User: The target is the phosphopantetheine-binding protein from Candidatus Rokubacteria bacterium.

Target sequence: MNDVSREVYRIVGETLRVPPGELRPDLPIRAIPNAESIKMLTVILKVEKQFDVEIPDEATFGIETVGQFDELVQMLAAERAAANAR

Starting nanobody, numbered sequentially: QVQLVESGGGLVQAGGSLRLSCAASGISLSDAPAAWYRQDPGKQRALVARIVNEDSTDYDDSVKGRFTISRDNAKNTVHLQMNSLKPEDTAVYYCNAFDRDLQRLYWGQGTQVTVSS

Predicted structure:
Amino acid sequence: MNDVSREVYRIVGETLRVPPGELRPDLPIRAIPNAESIKMLTVILKVEKQFDVEIPDEATFGIETVGQFDELVQMLAAERAAANAR
Amino acid sequence: QVQLVESGGGLVQAGGSLRLSCAASGISLSDAPAAWYRQDPGKQRALVARIVNEDSTDYDDSVKGRFTISRDNAKNTVHLQMNSLKPEDTAVYYCNAFDRDLQRLYWGQGTQVTVSS
Repeated sequence: MNDVSREVYRIVGETLRVPPGELRPDLPIRAIPNAESIKMLTVILKVEKQFDVEIPDEATFGIETVGQFDELVQMLAAERAAANAR
Repeated sequence: QVQLVESGGGLVQAGGSLRLSCAASGISLSDAPAAWYRQDPGKQRALVARIVNEDSTDYDDSVKGRFTISRDNAKNTVHLQMNSLKPEDTAVYYCNAFDRDLQRLYWGQGTQVTVSS
């Protein structure tokens, strides 16, 4: 697990209060009791601040699991890092 | 619609080479960040190689020096050149790409790579 993924899982687990043993990549976001819209917005905002990225609403369409969210953030963070190096 | 199609997988002996291709339709890969992932049964897909632009590539440590990701804009494809293959490289390989116009991350269907000892 790389540093980006580690932070994404930490933010999700802490913000949505997911027990460590339940926080797996195949965990459906809708199965998380605390994943109502205000808490999910908080997760998104924390990730955006941590990695200096913008997560478009459209990019979240079709994301069903924690692992899929992590994969999206990894790509956006990589794109941001490349832009900063220029 | 958007479609990514992987090809080039198969059975190869250890030490051999394969070249995976990811052909896109419905989006352009010329400026799109793209990557190859591998999936082992029961695990999350793991990054193998990523290309953001020609000067920004990332590789998993286990494949550095053996695998090369590249883009062919004329064919609208992304490739993974896999050299010095090991049995541990056996997995299903997926490509993905982030389309900036549609603001979505798209995935292919996967291609099997099997490396025999």

Reply: All structures and binding outcomes here are predicted from modeled complexes, not measured.

User: What happens with R100W and Q103I in the binder's CDR3?

Reply: R100 forms a salt bridge with target E79, while Q103 rests against target P56 and shares a backbone hydrogen bond with target A59. Predicted affinity falls sharply, so the starting sequence remains the working design. No reliable complex emerges, though losing the charge partner of E79 may contribute.

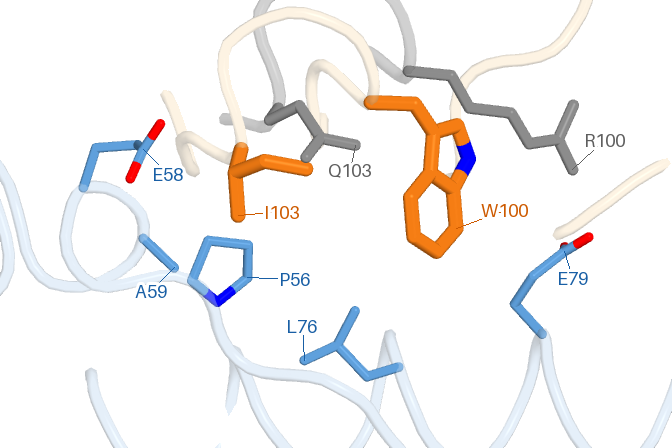
R100W and Q103I near target P56, A59 and E79, with old side chains gray, new ones orange and target residues blue. Throughout, dashed lines are the polar contacts of just the one model drawn; the text counts only contacts that most of the models share.

User: How about A34P with L105V?

Reply: A34 in CDR1 grazes target M75, and L105 in CDR3 lies against target L72 and M75. The calculation strongly disfavors the pair and cannot place the binder with confidence. Valine may be too short for this hydrophobic patch, or proline may distort the backbone.

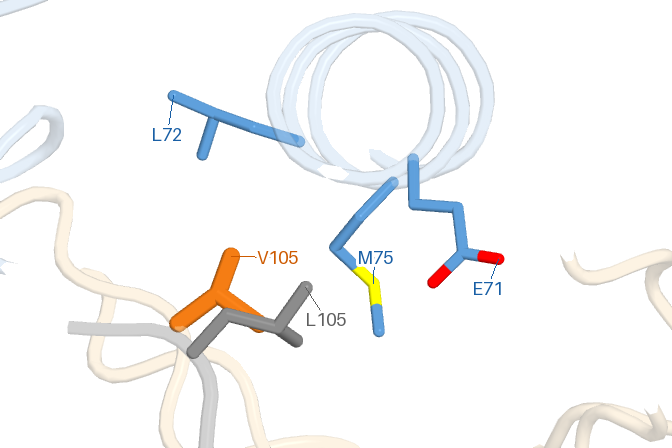
L105V beside target E71, L72 and M75.

User: And P33L with L105H?

Reply: P33 in CDR1 contacts target M75 and E79, and L105 covers target L72 and M75. Predicted affinity decreases greatly. There is no dependable pose, but polar histidine plausibly suits those greasy side chains less well than leucine.

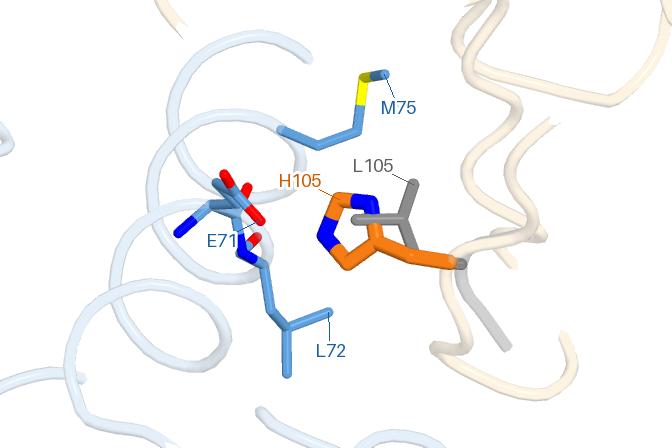
L105H overlaid on the earlier pose, near target E71, L72 and M75.

User: What do P33G and F98L do?

Reply: P33 sits against target M75 and E79, and F98 in CDR3 against target L72 and L76. Predicted affinity rises, and both changes enter the working design.

The G33 backbone hydrogen-bonds to target E79, and L98 settles on target M75 and L76. Binder E54 gains a salt bridge to target R86, and binder L102 reaches target E58. Binder Q44 and Q103 lose their hydrogen bonds to target D70 and A59, and binder V52 leaves target A82. The smaller residues may let the target helix seat differently, though neither can be credited alone.

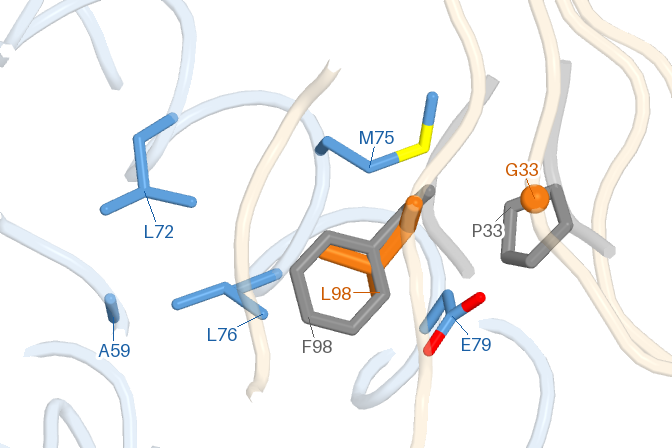
P33G and F98L with target L72, M75, L76 and E79.

User: From there, what about R50Q and Q103I?

Reply: R50 in CDR2 lies along target M75 and A78, and Q103 now touches target P56 and L76. This design is heavily disfavored by the calculation.

Q50 only skims target Q74 and A78. I103 keeps the old contacts and adds target A59, and binder R100 meets target E79. However, binder L98 and L102 lose target L76 and E58, and binder R104 loses a hydrogen bond to the target's F61 backbone. Arginine's long side chain at 50 may supply packing that glutamine cannot.

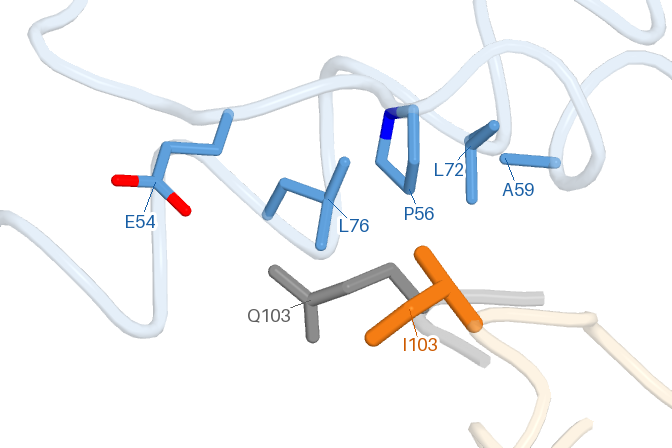
Q103I among target P56, A59, L72 and L76.

User: How do V52K and N96Y fare?

Reply: V52 in CDR2 nestles against target A78 and E79, while N96 in CDR3 scarcely reaches target M75. Predicted affinity falls steeply, with no trustworthy pose. Both replacements are larger and may crowd the helix, even though lysine could in principle pair with E79.

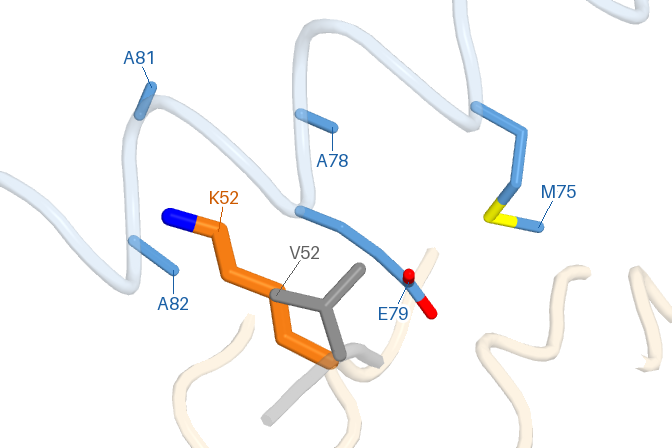
V52K overlaid on the earlier pose, near target A78, E79 and A82.

User: What about L102D and Q103R?

Reply: In CDR3, L102 contacts target E58, and Q103 contacts target P56 and L76. Predicted affinity increases, so both join G33 and L98 in the working design.

R103 stays on target P56 and forms a salt bridge with target E79. Binder R104 gains contact with target E58, while binder E54 loses target R86. D102 remains against E58, putting like charges close together. The new salt bridge may outweigh that repulsion, but the two changes are not assessed separately.

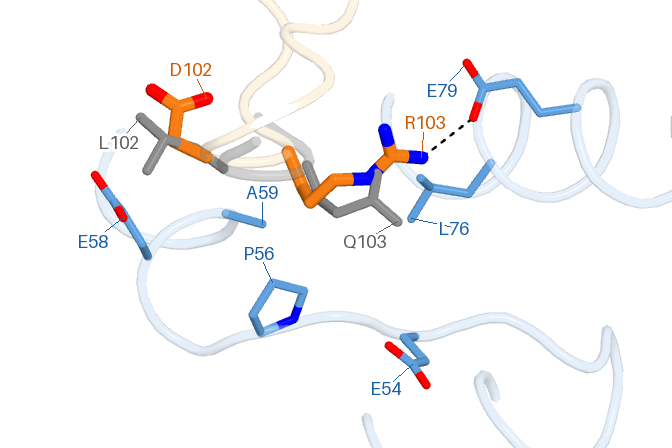
L102D and Q103R with target P56, E58 and E79.

User: And A34W with L98H?

Reply: A34 brushes target M75, and L98 rests on target M75 and L76. The result is a large decrease in predicted affinity. No convincing complex forms in the model; histidine may be too polar for this patch, and tryptophan may not fit in alanine's space.

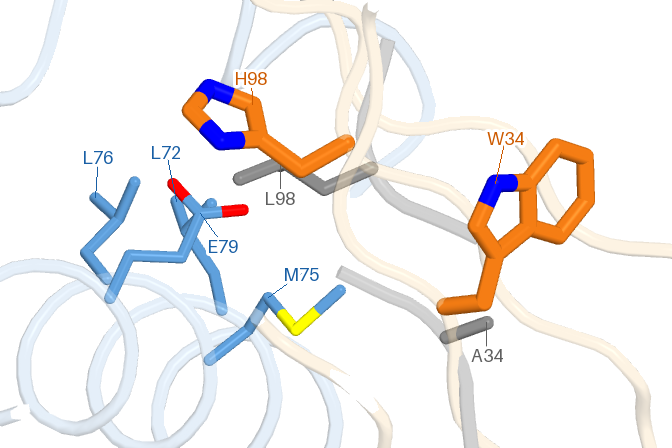
A34W and L98H near target L72, M75 and L76.

User: What comes of A35D and V52A?

Reply: A35 in CDR1 has marginal contact with target M75, and V52 meets target A78 and E79. The calculation strongly disfavors them and leaves the pose unresolved. Aspartate may bring an unpaired charge near the methionine, while alanine offers less packing surface than valine.

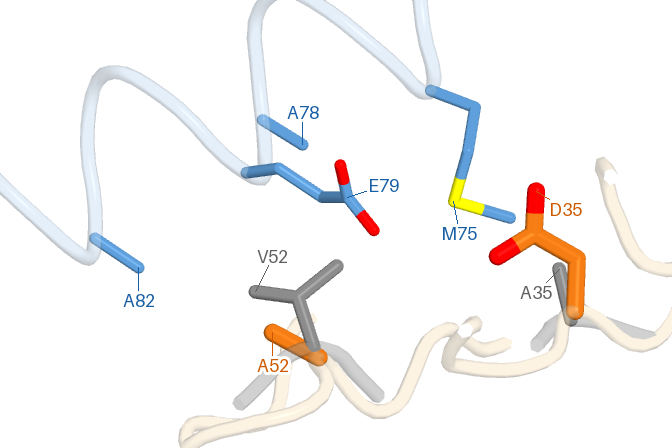
A35D and V52A overlaid on the earlier pose, near target M75, A78 and E79.

User: Suppose the changes are A35I and R104Y.

Reply: A35 just reaches target M75, while R104 in CDR3 leans on target E58 and A59. Predicted affinity falls a long way. The binder's placement is uncertain, but tyrosine removes a positive charge beside an acidic residue, and isoleucine may be too bulky at 35.

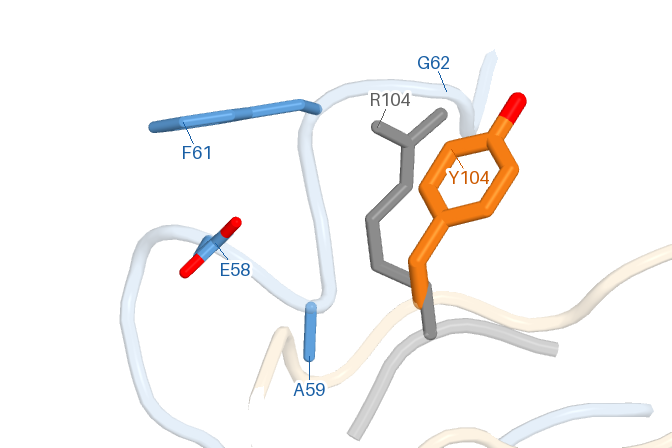
R104Y overlaid on the earlier pose, near target E58, A59 and F61.

User: How about A32N and R50L?

Reply: A32 in CDR1 lightly touches target E79, and R50 spans target M75 and A78. Predicted affinity decreases sharply, without a reliable pose to inspect. Leucine is hydrophobic but lacks arginine's reach and charge, either of which may matter on this acidic face.

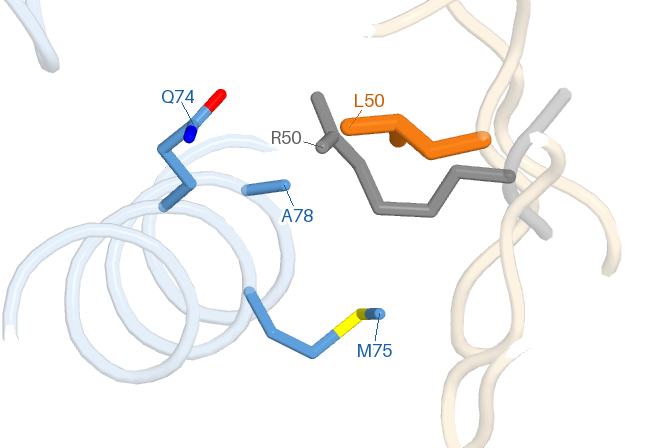
R50L beside target Q74, M75 and A78.

User: And R50W with D102V?

Reply: R50 contacts target M75 and A78, and D102 sits by the similarly charged target E58. The pair is strongly disfavored by the calculation, which finds no settled pose. Any relief of repulsion at 102 is not enough, perhaps because a rigid ring cannot follow the helix as arginine does.

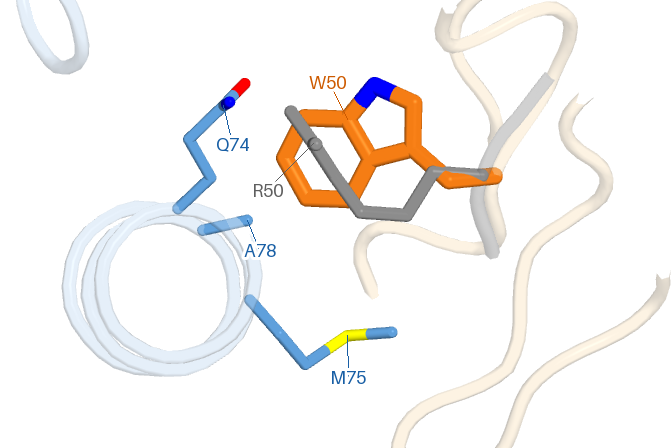
R50W overlaid on the earlier pose, near target Q74, M75 and A78.

User: What do L98I and R103S do?

Reply: L98 lies on target M75 and L76, while R103 touches target P56 and pairs with target E79. Predicted affinity falls, though not drastically. I98 keeps the same partners, and S103 retains P56 but loses the salt bridge. That loss is a likely cost, despite a new hydrogen bond from binder N53 to the target's E79 backbone.

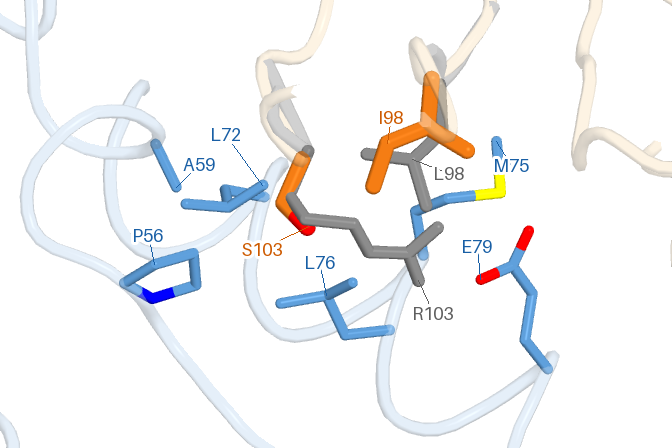
L98I and R103S with target P56, M75, L76 and E79.

User: What about N53F with L105H?

Reply: N53 in CDR2 skirts target E79, A82 and A83, and L105 now contacts target E71, L72 and M75. Predicted affinity decreases greatly, and no credible pose results. This echoes the earlier histidine at 105 and suggests a need for a nonpolar residue, although both designs carry a second change.

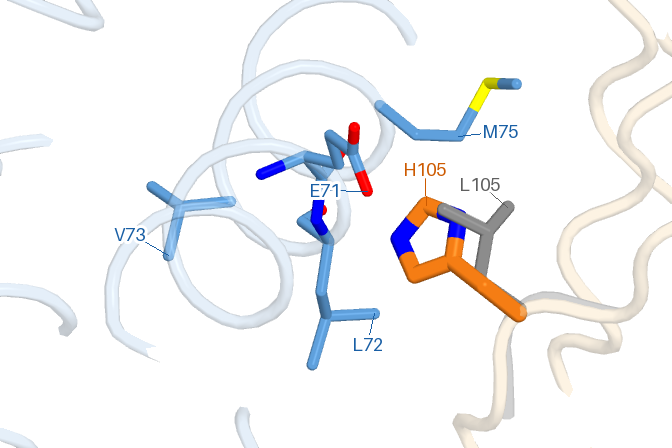
L105H overlaid on the earlier pose, beside target E71, L72 and M75.

User: How do G33D and D102S fare?

Reply: The G33 backbone hydrogen-bonds to target E79, and D102 presses against target E58. The calculation disfavors this design by a wide margin. D33 touches target M75 and E79, replacing the hydrogen bond with a close approach of negative charges. S102 hardly reaches target P56, E58 and A59, and binder L105 loses target M75. Repulsion and looser packing probably both contribute.

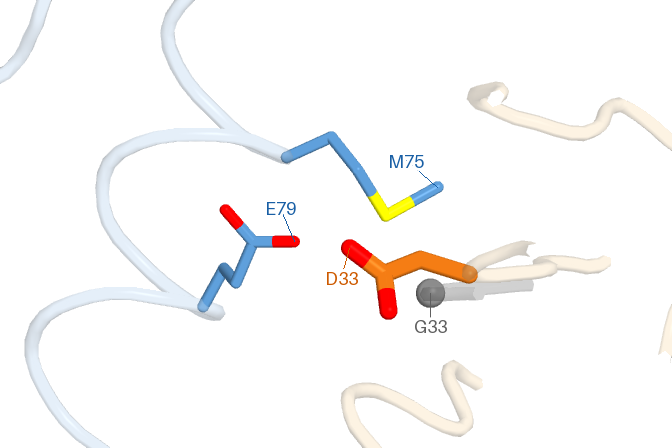
G33D beside target M75 and E79.

User: And R103N with L105V?

Reply: R103 meets target P56 and bridges to target E79, while L105 covers target E71, L72 and M75. Predicted affinity falls steeply.

N103 touches target P56, A59 and L72 without a salt bridge, and V105 keeps only target E71. Binder L98 loses target L76, and binder R104 loses target E58 and A59. Binder R100 takes over the pairing with target E79, so lost hydrophobic packing may be the larger problem.

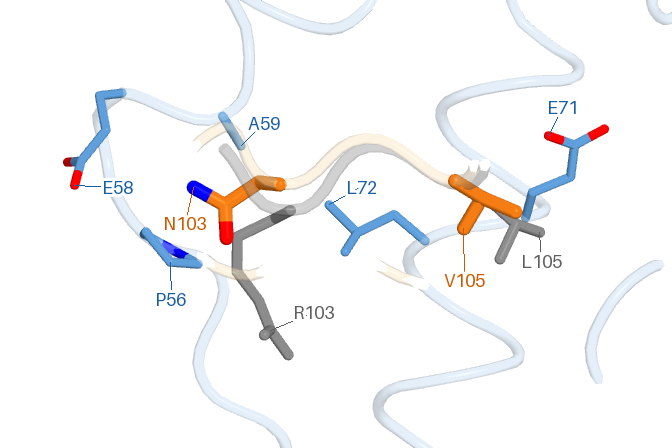
R103N and L105V near target P56, A59, E71 and L72, with the old binder overlaid on the new pose.

User: What happens with R50G and L105Y?

Reply: R50 rests along target M75 and A78, and L105 against target E71, L72 and M75. A large fall in predicted affinity follows, with no dependable complex. Glycine removes the packing side chain altogether, and tyrosine may be too large for leucine's site.

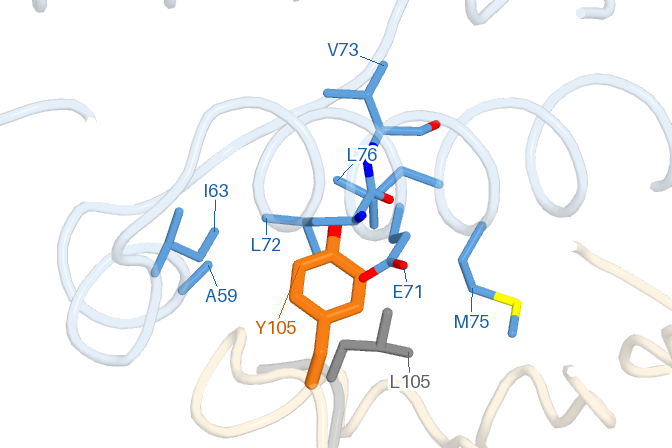
L105Y overlaid on the earlier pose, near target E71, L72, M75 and L76.

User: How about V52K and N53M?

Reply: V52 contacts target A78 and E79, while N53 grazes target E79, A82 and A83. The pair is heavily disfavored by the calculation, and its pose is uncertain. With the earlier lysine and alanine designs, this suggests that valine's size suits position 52, without proving it.

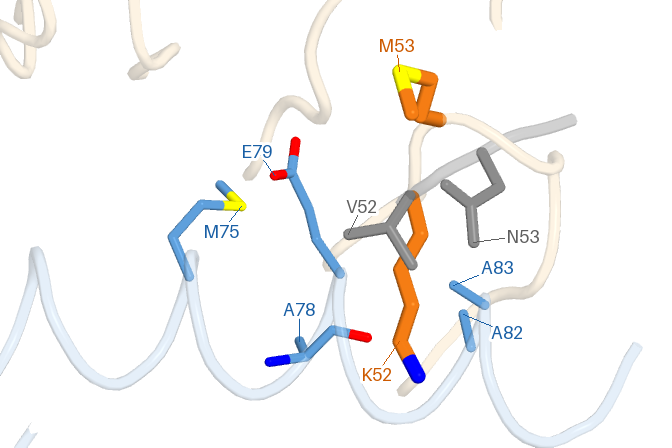
V52K and N53M overlaid on the earlier pose, near target A78, E79, A82 and A83.

User: And A34I with R104N?

Reply: A34 is at the edge of target M75, and R104 lies against target E58 and A59. Predicted affinity decreases sharply. No reliable contacts are available to explain it, but asparagine gives up length and charge near E58, and isoleucine may crowd CDR1.

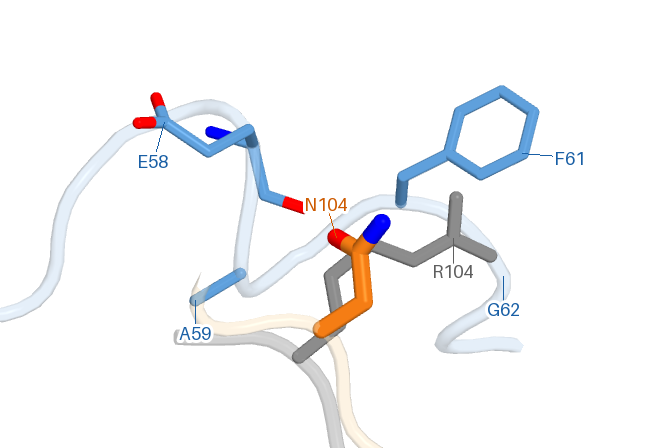
R104N near target E58, A59, F61 and G62.

User: Which design comes out best overall?

Reply: It is the working design carrying P33G, F98L, L102D and Q103R, which the calculation strongly favors over the start and models with a confident interface.

Its sequence: QVQLVESGGGLVQAGGSLRLSCAASGISLSDAGAAWYRQDPGKQRALVARIVNEDSTDYDDSVKGRFTISRDNAKNTVHLQMNSLKPEDTAVYYCNALDRDDRRLYWGQGTQVTVSS

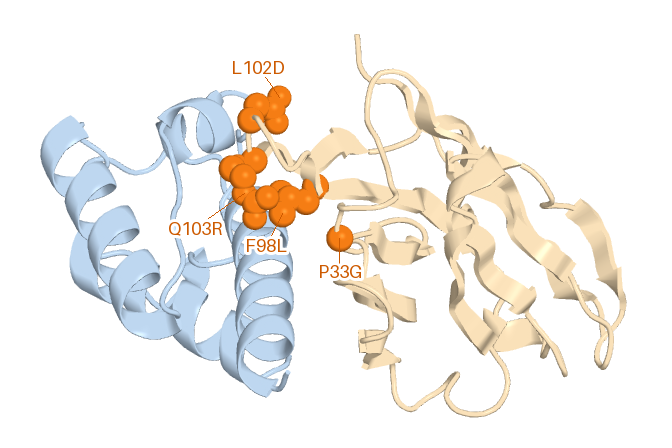
The whole final complex, with the target pale blue, the binder pale orange and side chains that differ from the start as orange spheres.

User: What does this target want from a binder?

Reply: The predictions favor moderately sized hydrophobic side chains on the target's helical patch of L72, M75, L76 and A78. Binder L98, L105 and V52 supply these, along with the long side chain of R50.

Around that patch, they favor partners for the target's glutamates. Target E79 takes a salt bridge from binder R103 and a backbone hydrogen bond from binder G33. Target E71 pairs with framework R45 and contacts framework Y37 and W107, none of which is varied. Target E58 lies against binder R104; the neighboring D102 is accommodated, but is not shown to help by itself.

The predictions disfavor designs that put histidine on the hydrophobic patch, shorten or enlarge binder L105, replace R50, V52, R103 or R104, place an acid at 33, or add bulk at 34 and 35. Because every change comes paired with another, these preferences are inferences, best supported where different designs agree, as at binder positions 50 and 105.